The target was a bacterial bAvd-like domain-containing protein: MAFYTELPVYKDSYQLVLKVFEETKNFPREYKYTLGQDMKRDALHLLRCIYRANKHQNRVEHLEAFLDELELLKLEIRLCVEMKLISLKRQALLSELLTRIGKQVTGWRNASR

The starting binder was an antibody Fv: VH: QVQLQESGPGLVKPSETLSLTCTVSGFSDDGYLYHWVRQAPGKGLEWLGVIDEEGNTKYNTPFTSRLTISVDTSKNQFSLKLSSVTAADTAVYYCARLDFFLFTHWGQGTLVTVSS VL: EIVLTQSPDFQSVTPKEKVTITCRASQSILFFFHWYQQKPDQSPKLLIKHISTLESGIPSRFSGSGSGTDFTLTINSLEAEDAATYYCQQVYSFPYTFGQGTKLEIK

This is the structural model for those sequences.
Amino acid sequence: MAFYTELPVYKDSYQLVLKVFEETKNFPREYKYTLGQDMKRDALHLLRCIYRANKHQNRVEHLEAFLDELELLKLEIRLCVEMKLISLKRQALLSELLTRIGKQVTGWRNASR
Amino acid sequence: QVQLQESGPGLVKPSETLSLTCTVSGFSDDGYLYHWVRQAPGKGLEWLGVIDEEGNTKYNTPFTSRLTISVDTSKNQFSLKLSSVTAADTAVYYCARLDFFLFTHWGQGTLVTVSS
Amino acid sequence: EIVLTQSPDFQSVTPKEKVTITCRASQSILFFFHWYQQKPDQSPKLLIKHISTLESGIPSRFSGSGSGTDFTLTINSLEAEDAATYYCQQVYSFPYTFGQGTKLEIK
């Protein structure tokens, strides 16, 4: 079994977590401890899903949970753009990373069926 | 709060096996990797290897024939054995925990001297 | 194996001056790059994580910058307590590696 820290999808997901923390750290007070805190929590859940999928026989279940969390995070980012917390340019950069992550997890799930 | 503490003999004779133990408080958390790092006197840091809670290991290439890292989860310990030691193996040995790509917790280090 | 090369190996510096330490990686490591400070007879201490983020409790006179293969640690106004050896580290792939170290002394 590979060490989870060496998986490309784990490294990409960790980079996403760091970018979410960076984007949310300067949110105005009315969003920082609500939407911002939820986004950080949701992004961290992605890492847990990958760790569990790498270690557990129930891979498909954990990978599907990952994909559900990824869709929630995408929705939260779209909401951030609507509320002018994140620029369209920054959303586009995040979208490239999110797409790469989603393709890797979808492929992993399909290979695990 | 996680703490790591190295223990073992401070003096080892050439050609014998160096044996160290790292005791970890809070060992029950998933997802952490435990590492050994050493530092020869006046020299830099050298990564030796890693172990997970299931006993899977990876060793730095120069040490693959001599190094064994093992874990005993019932005692919250992981251990290092380095066989066929020479004076070049004299160093301070650290255990460390990797948390999300960060070595945030280090033991205090223990000096092991290889001498006749 | 990813080699990290620091410069300089040693520097003697007057208090209050600016110090710059560089680290070059033999291949891209993205932001899986950290700086450590080590004082004599102590364990390494995490100083700056992910290129530029100060660890909690680290004074703001420390800063990090860089990308990919070229990284810089800056101390903007050196204090006596900053006399130490500084190591860069990559955690992009096994084996994890450190730079050879940069020793700072106060004149």

The site was mostly helical. Target Tyr14 sat between heavy-chain CDR-H3 and light-chain CDR-L1 and CDR-L2, with target Lys11, Gln15 and Leu18 also facing the light chain. Target Phe3, on a loop, lay against both chains, while target Tyr4, Tyr51 and Lys55 met heavy-chain CDR-H1 and CDR-H2.

Nothing here was measured; the structures and binding effects were all computed predictions. Each round mutated the best design so far, called the template, and numbering runs sequentially along each chain.

In round 1, light-chain Ser93→Arg and Phe94→Asp appeared to impair predicted binding severely. In CDR-L3, Phe94 had rested against target Phe3 and Glu6, with a backbone hydrogen bond to the latter, while Ser93 only grazed the target. The variant could not be placed reliably, but an acid beside target Glu6 was a plausible problem. The start remained the template.

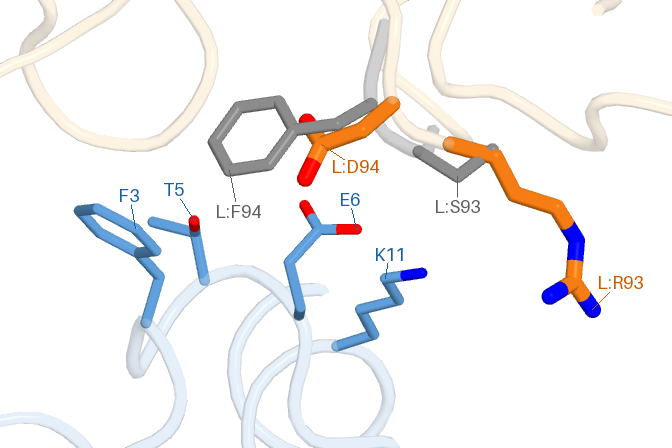
Light-chain Ser93→Arg and Phe94→Asp on the template's pose, with old side chains gray, new ones orange, and target Phe3, Thr5, Glu6 and Lys11 blue. In every panel, a dashed line is a polar contact in that particular model; a bond that most other predictions lack is treated as absent in the text.

According to the round 2 prediction, heavy-chain Phe100→Leu made the binder better at holding the target. This CDR-H3 residue kept its packing and backbone hydrogen bond with target Tyr14 but stopped touching target Leu47. The ring was apparently dispensable, although the contacts did not explain the gain. This variant became the template.

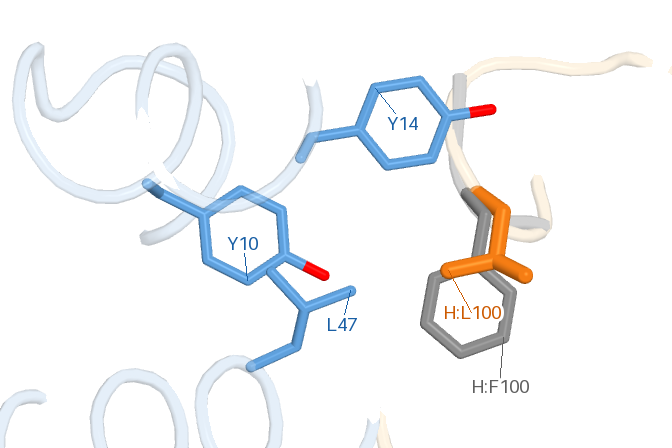
Heavy-chain Phe100→Leu beside target Tyr10, Tyr14 and Leu47.

The round 3 variant, heavy-chain Leu33→Asn with light-chain Phe31→Val and Phe32→Leu, was predicted to bind far less strongly and was dropped. Heavy-chain Leu33 had touched target Phe3, and the CDR-L1 rings had together covered target Lys11, Tyr14, Gln15 and Leu18. No dependable pose emerged, perhaps because nonpolar surface was removed from separate parts of the interface at once.

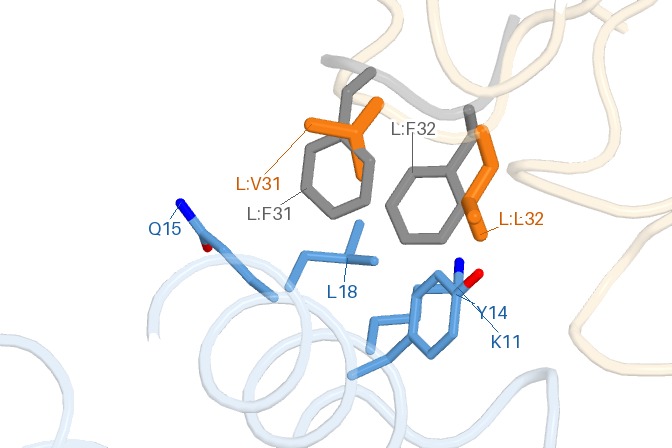
Light-chain Phe31→Val and Phe32→Leu on the template's pose, with target Lys11, Tyr14, Gln15 and Leu18.

Round 4 combined heavy-chain Glu54→Arg and Leu100→Val with light-chain Phe31→Tyr, and the modelled interaction suffered. Heavy-chain Arg54 gained a hydrogen bond to the backbone of target Lys55, and Val100 kept its contacts with target Tyr14. Light-chain Tyr31 held target Leu18 but let go of Tyr14 and Gln15. That lost packing, or a positive charge beside a lysine, may have outweighed the new bond. The template stayed.

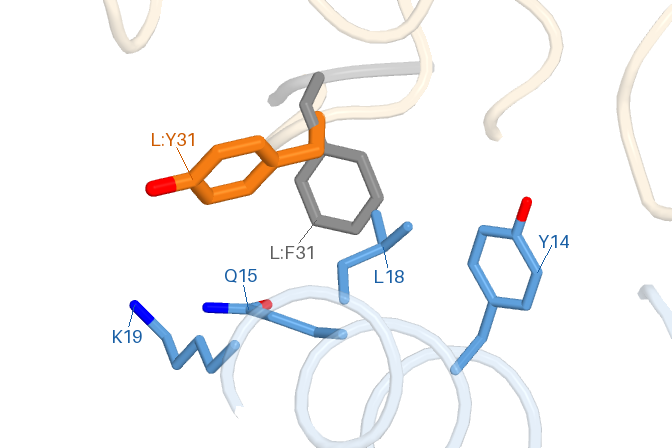
Light-chain Phe31→Tyr with target Tyr14, Gln15, Leu18 and Lys19.

When heavy-chain Leu98→His and Phe101→Ile and light-chain Phe94→Arg went into the binder in round 5, predicted affinity fell sharply. Heavy-chain Phe101 had lain against target Thr5, Tyr10 and Tyr14, and light-chain Phe94 against target Phe3 and Glu6, whereas heavy-chain Leu98 had no consistent contact. Losing both rings was a likely cause, but there was no trustworthy pose to inspect. None of the mutations was kept.

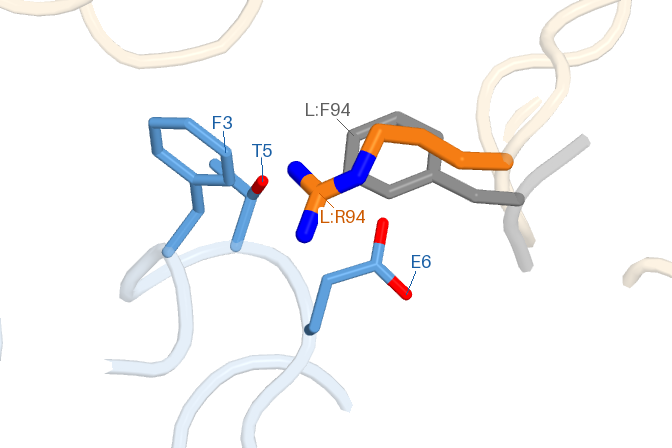
Light-chain Phe94→Arg near target Phe3, Thr5 and Glu6.

With light-chain His50→Leu in round 6, the computed complex seemed more loosely bound. Leucine preserved this CDR-L2 position's packing against target Tyr14 and Leu18, but its hydrocarbon side chain could not hydrogen-bond to Tyr14 as histidine had. Since nothing else was mutated, this suggested that the polar contact mattered. The histidine stayed.

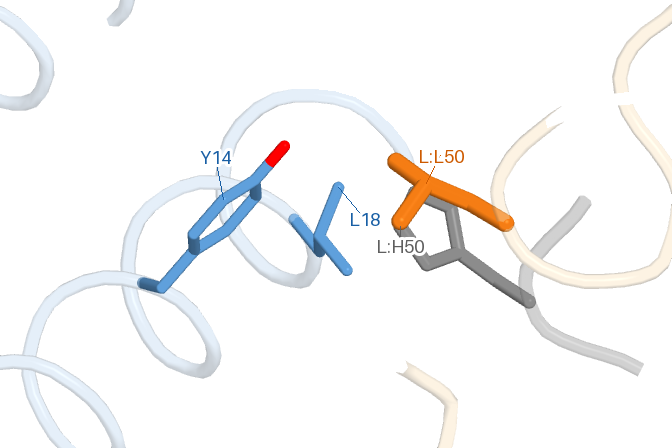
Light-chain His50→Leu with target Tyr14 and Leu18.

In round 7, heavy-chain Gly31→Ile and Phe101→Leu appeared to weaken predicted binding. Position 31, in CDR-H1, traded a backbone hydrogen bond to target Tyr4 for packing against target Tyr51, and heavy-chain Asp29 gained a salt bridge to target Arg48. Leu101 reached the same residues as the ring had, though possibly less snugly. Either mutation could have been responsible, and both were left behind.

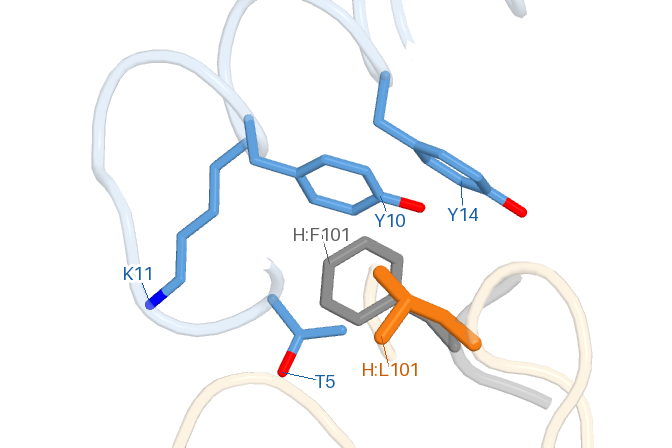
Heavy-chain Phe101→Leu among target Thr5, Tyr10, Lys11 and Tyr14.

According to the round 8 prediction, light-chain Leu30→Ser and Phe31→Ile gave the binder a better hold on the target. Leu30 had made no lasting contact, whereas serine hydrogen-bonded to target Gln15. Ile31 still lay against target Tyr14 and Gln15, though no longer Leu18. Giving the glutamine's amide a polar partner may have helped, but neither mutation was tested alone. Both entered the template.

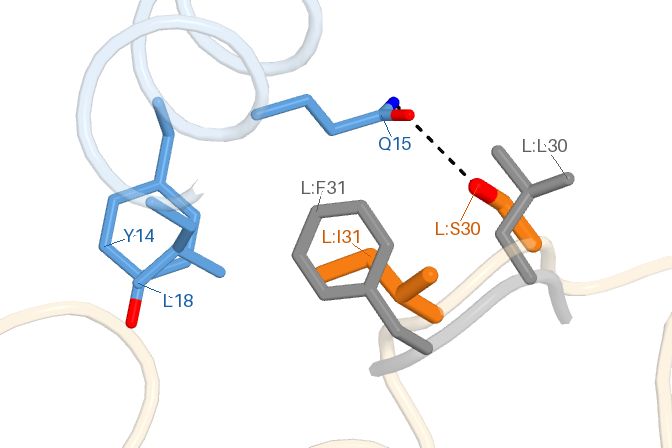
Light-chain Leu30→Ser and Phe31→Ile with target Tyr14, Gln15 and Leu18.

The light-chain Phe94→Val variant of round 9 probably bound about as strongly as the template, going by the prediction. Valine lost contact with target Phe3 but kept the packing and backbone hydrogen bond with target Glu6. A backbone bond needs no ring, so a smaller nonpolar residue apparently sufficed. The template retained Phe94.

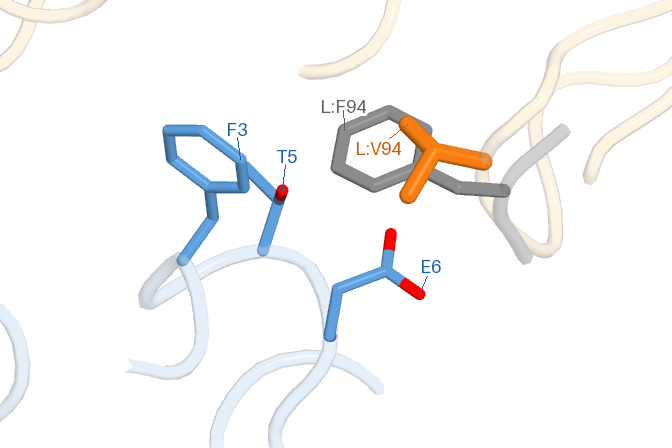
Light-chain Phe94→Val beside target Phe3, Thr5 and Glu6.

In round 10, heavy-chain Glu53→Asp left the modelled interaction essentially unaffected. The shorter CDR-H2 acid kept the salt bridge to target Lys55 and lost the hydrogen bond to target Tyr51, suggesting that this bond added little. Glu53 stayed in the template.

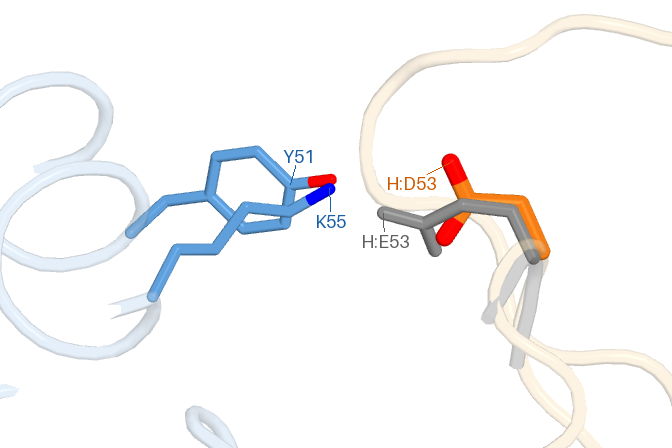
Heavy-chain Glu53→Asp with target Tyr51 and Lys55.

When round 11 put heavy-chain Gly31→Glu and Asp52→Leu into the binder, predicted affinity dropped steeply. The Fv took a different pose. Position 31 made its backbone hydrogen bond to target Arg52 instead of Tyr4, and position 52 left target Phe3 for Tyr51, Asn54 and Lys55. The new contacts seemed a poor replacement for the original fit, and the variant was set aside.

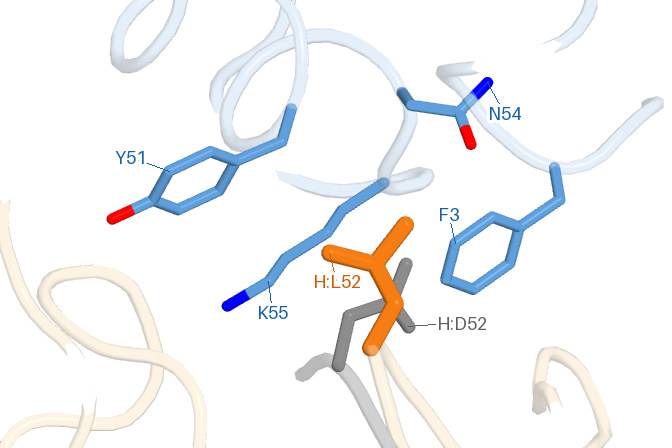
Heavy-chain Asp52→Leu, with the template laid onto the variant's pose, near target Phe3, Tyr51, Asn54 and Lys55.

With heavy-chain Val50→Lys and light-chain Phe94→Tyr in round 12, the computed complex seemed much more loosely bound. Both original residues had touched target Phe3, and the variant had no convincing pose. Burying a lysine's charge beside that ring could have been costly, although the added tyrosine hydroxyl could not be ruled out. The template was unchanged.

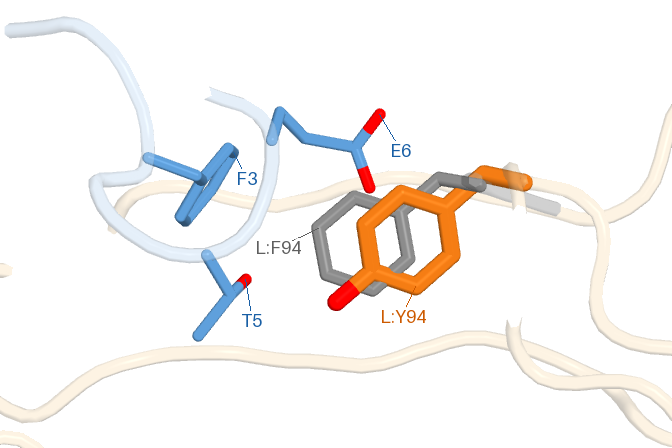
Light-chain Phe94→Tyr with target Phe3, Thr5 and Glu6.

In round 13, light-chain His50→Glu, Ser93→Thr and Phe94→Arg appeared to impair predicted binding greatly. Glu50 kept the histidine's contacts, Thr93 made no steady ones, and Arg94 exchanged its predecessor's packing and backbone bond for a salt bridge to target Glu6. The pose shifted, and packing was lost between heavy-chain Leu33 and target Tyr4 and between light-chain Tyr92 and target Lys11. The charge pair apparently could not make up for this, and nothing was carried forward.

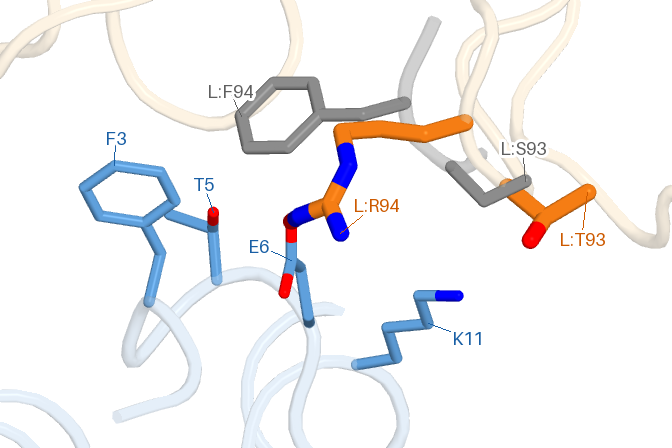
Light-chain Ser93→Thr and Phe94→Arg near target Phe3, Thr5, Glu6 and Lys11.

According to the round 14 prediction, heavy-chain Gly31→Met, Tyr34→Asp and Leu98→Gln made the binder better at holding the target. Met31 gave up glycine's backbone bond but nestled among target Tyr4, Tyr10, Leu47, Arg48 and Tyr51. Position 34 still made no regular contact, and position 98 still only brushed target Thr5.

Elsewhere in the heavy chain, Asp30 gained packing and a backbone hydrogen bond with target Tyr51, Asn56 reached target Met1, and Leu100 lost its backbone bond to target Tyr14. A long, flexible methionine filling a tyrosine-rich patch was the most plausible explanation, though it was never isolated. All three mutations joined the template.

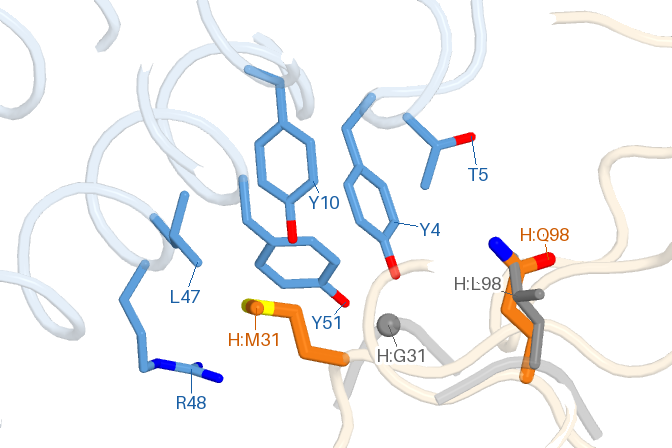
Heavy-chain Gly31→Met and Leu98→Gln with target Tyr4, Thr5, Tyr10, Leu47, Arg48 and Tyr51.

The round 15 variant, heavy-chain Met31→Ile, Asp52→Asn and Phe101→Leu, was expected to bind less strongly and was not kept. Ile31 did not reach target Tyr10 or Leu47, Asn52 still touched target Phe3, and Leu101 left target Thr5, Tyr10, Lys11 and Tyr14 for Leu44. Heavy-chain Asp30 and Leu33 also lost target Tyr51 and Tyr4, respectively. New contacts from heavy-chain Asp29 and Leu100 around target Arg48 seemingly did not compensate for the poorer coverage of the tyrosines.

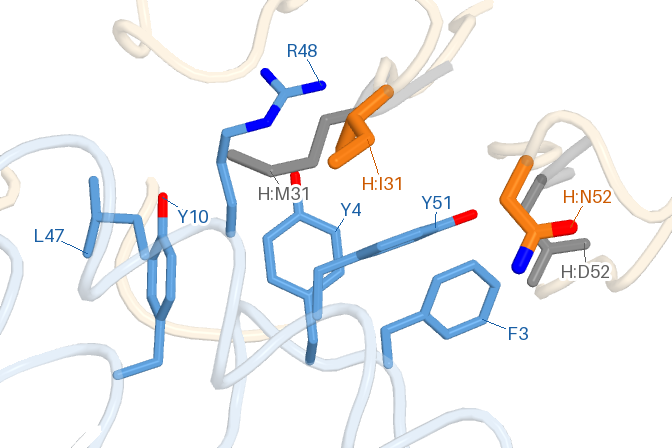
Heavy-chain Met31→Ile and Asp52→Asn with target Phe3, Tyr4, Tyr10, Leu47, Arg48 and Tyr51.

The best design overall was the round 14 template, predicted to bind far better than the start and with a confidently modelled interface. It carried heavy-chain Gly31→Met, Tyr34→Asp, Leu98→Gln and Phe100→Leu, plus light-chain Leu30→Ser and Phe31→Ile.

Its sequence was: VH: QVQLQESGPGLVKPSETLSLTCTVSGFSDDMYLDHWVRQAPGKGLEWLGVIDEEGNTKYNTPFTSRLTISVDTSKNQFSLKLSSVTAADTAVYYCARQDLFLFTHWGQGTLVTVSS VL: EIVLTQSPDFQSVTPKEKVTITCRASQSISIFFHWYQQKPDQSPKLLIKHISTLESGIPSRFSGSGSGTDFTLTINSLEAEDAATYYCQQVYSFPYTFGQGTKLEIK

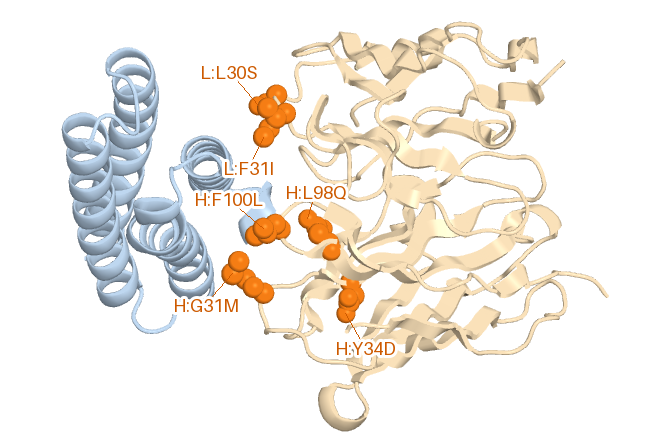
The whole final complex, with the target pale blue, the binder pale orange and side chains that differ from the start as orange spheres.

The predictions favored a binder that surrounded target Tyr14 with nonpolar side chains and offered it a hydrogen bond. That meant leucine at heavy-chain 100, phenylalanine at heavy-chain 101 and light-chain 32, and histidine at light-chain 50, with light-chain Ser30 and Ile31 favored as a pair near target Gln15. They also favored the combination that placed a long, unbranched methionine at heavy-chain 31, among target Tyr4, Tyr10 and Tyr51. The best design kept nonpolar heavy-chain Leu33 and Val50 against target Phe3, light-chain Tyr92 on target Lys11, and acids at heavy-chain 53 and 54 facing target Lys55. At light-chain 94, phenylalanine or valine served, each keeping the backbone bond to target Glu6.

The clearest thing to avoid was removing the hydrogen-bonding group at light-chain 50. The predictions also went against variants with a charge at light-chain 94 or heavy-chain 50, or a smaller side chain at heavy-chain 101, although those mutations always came with others.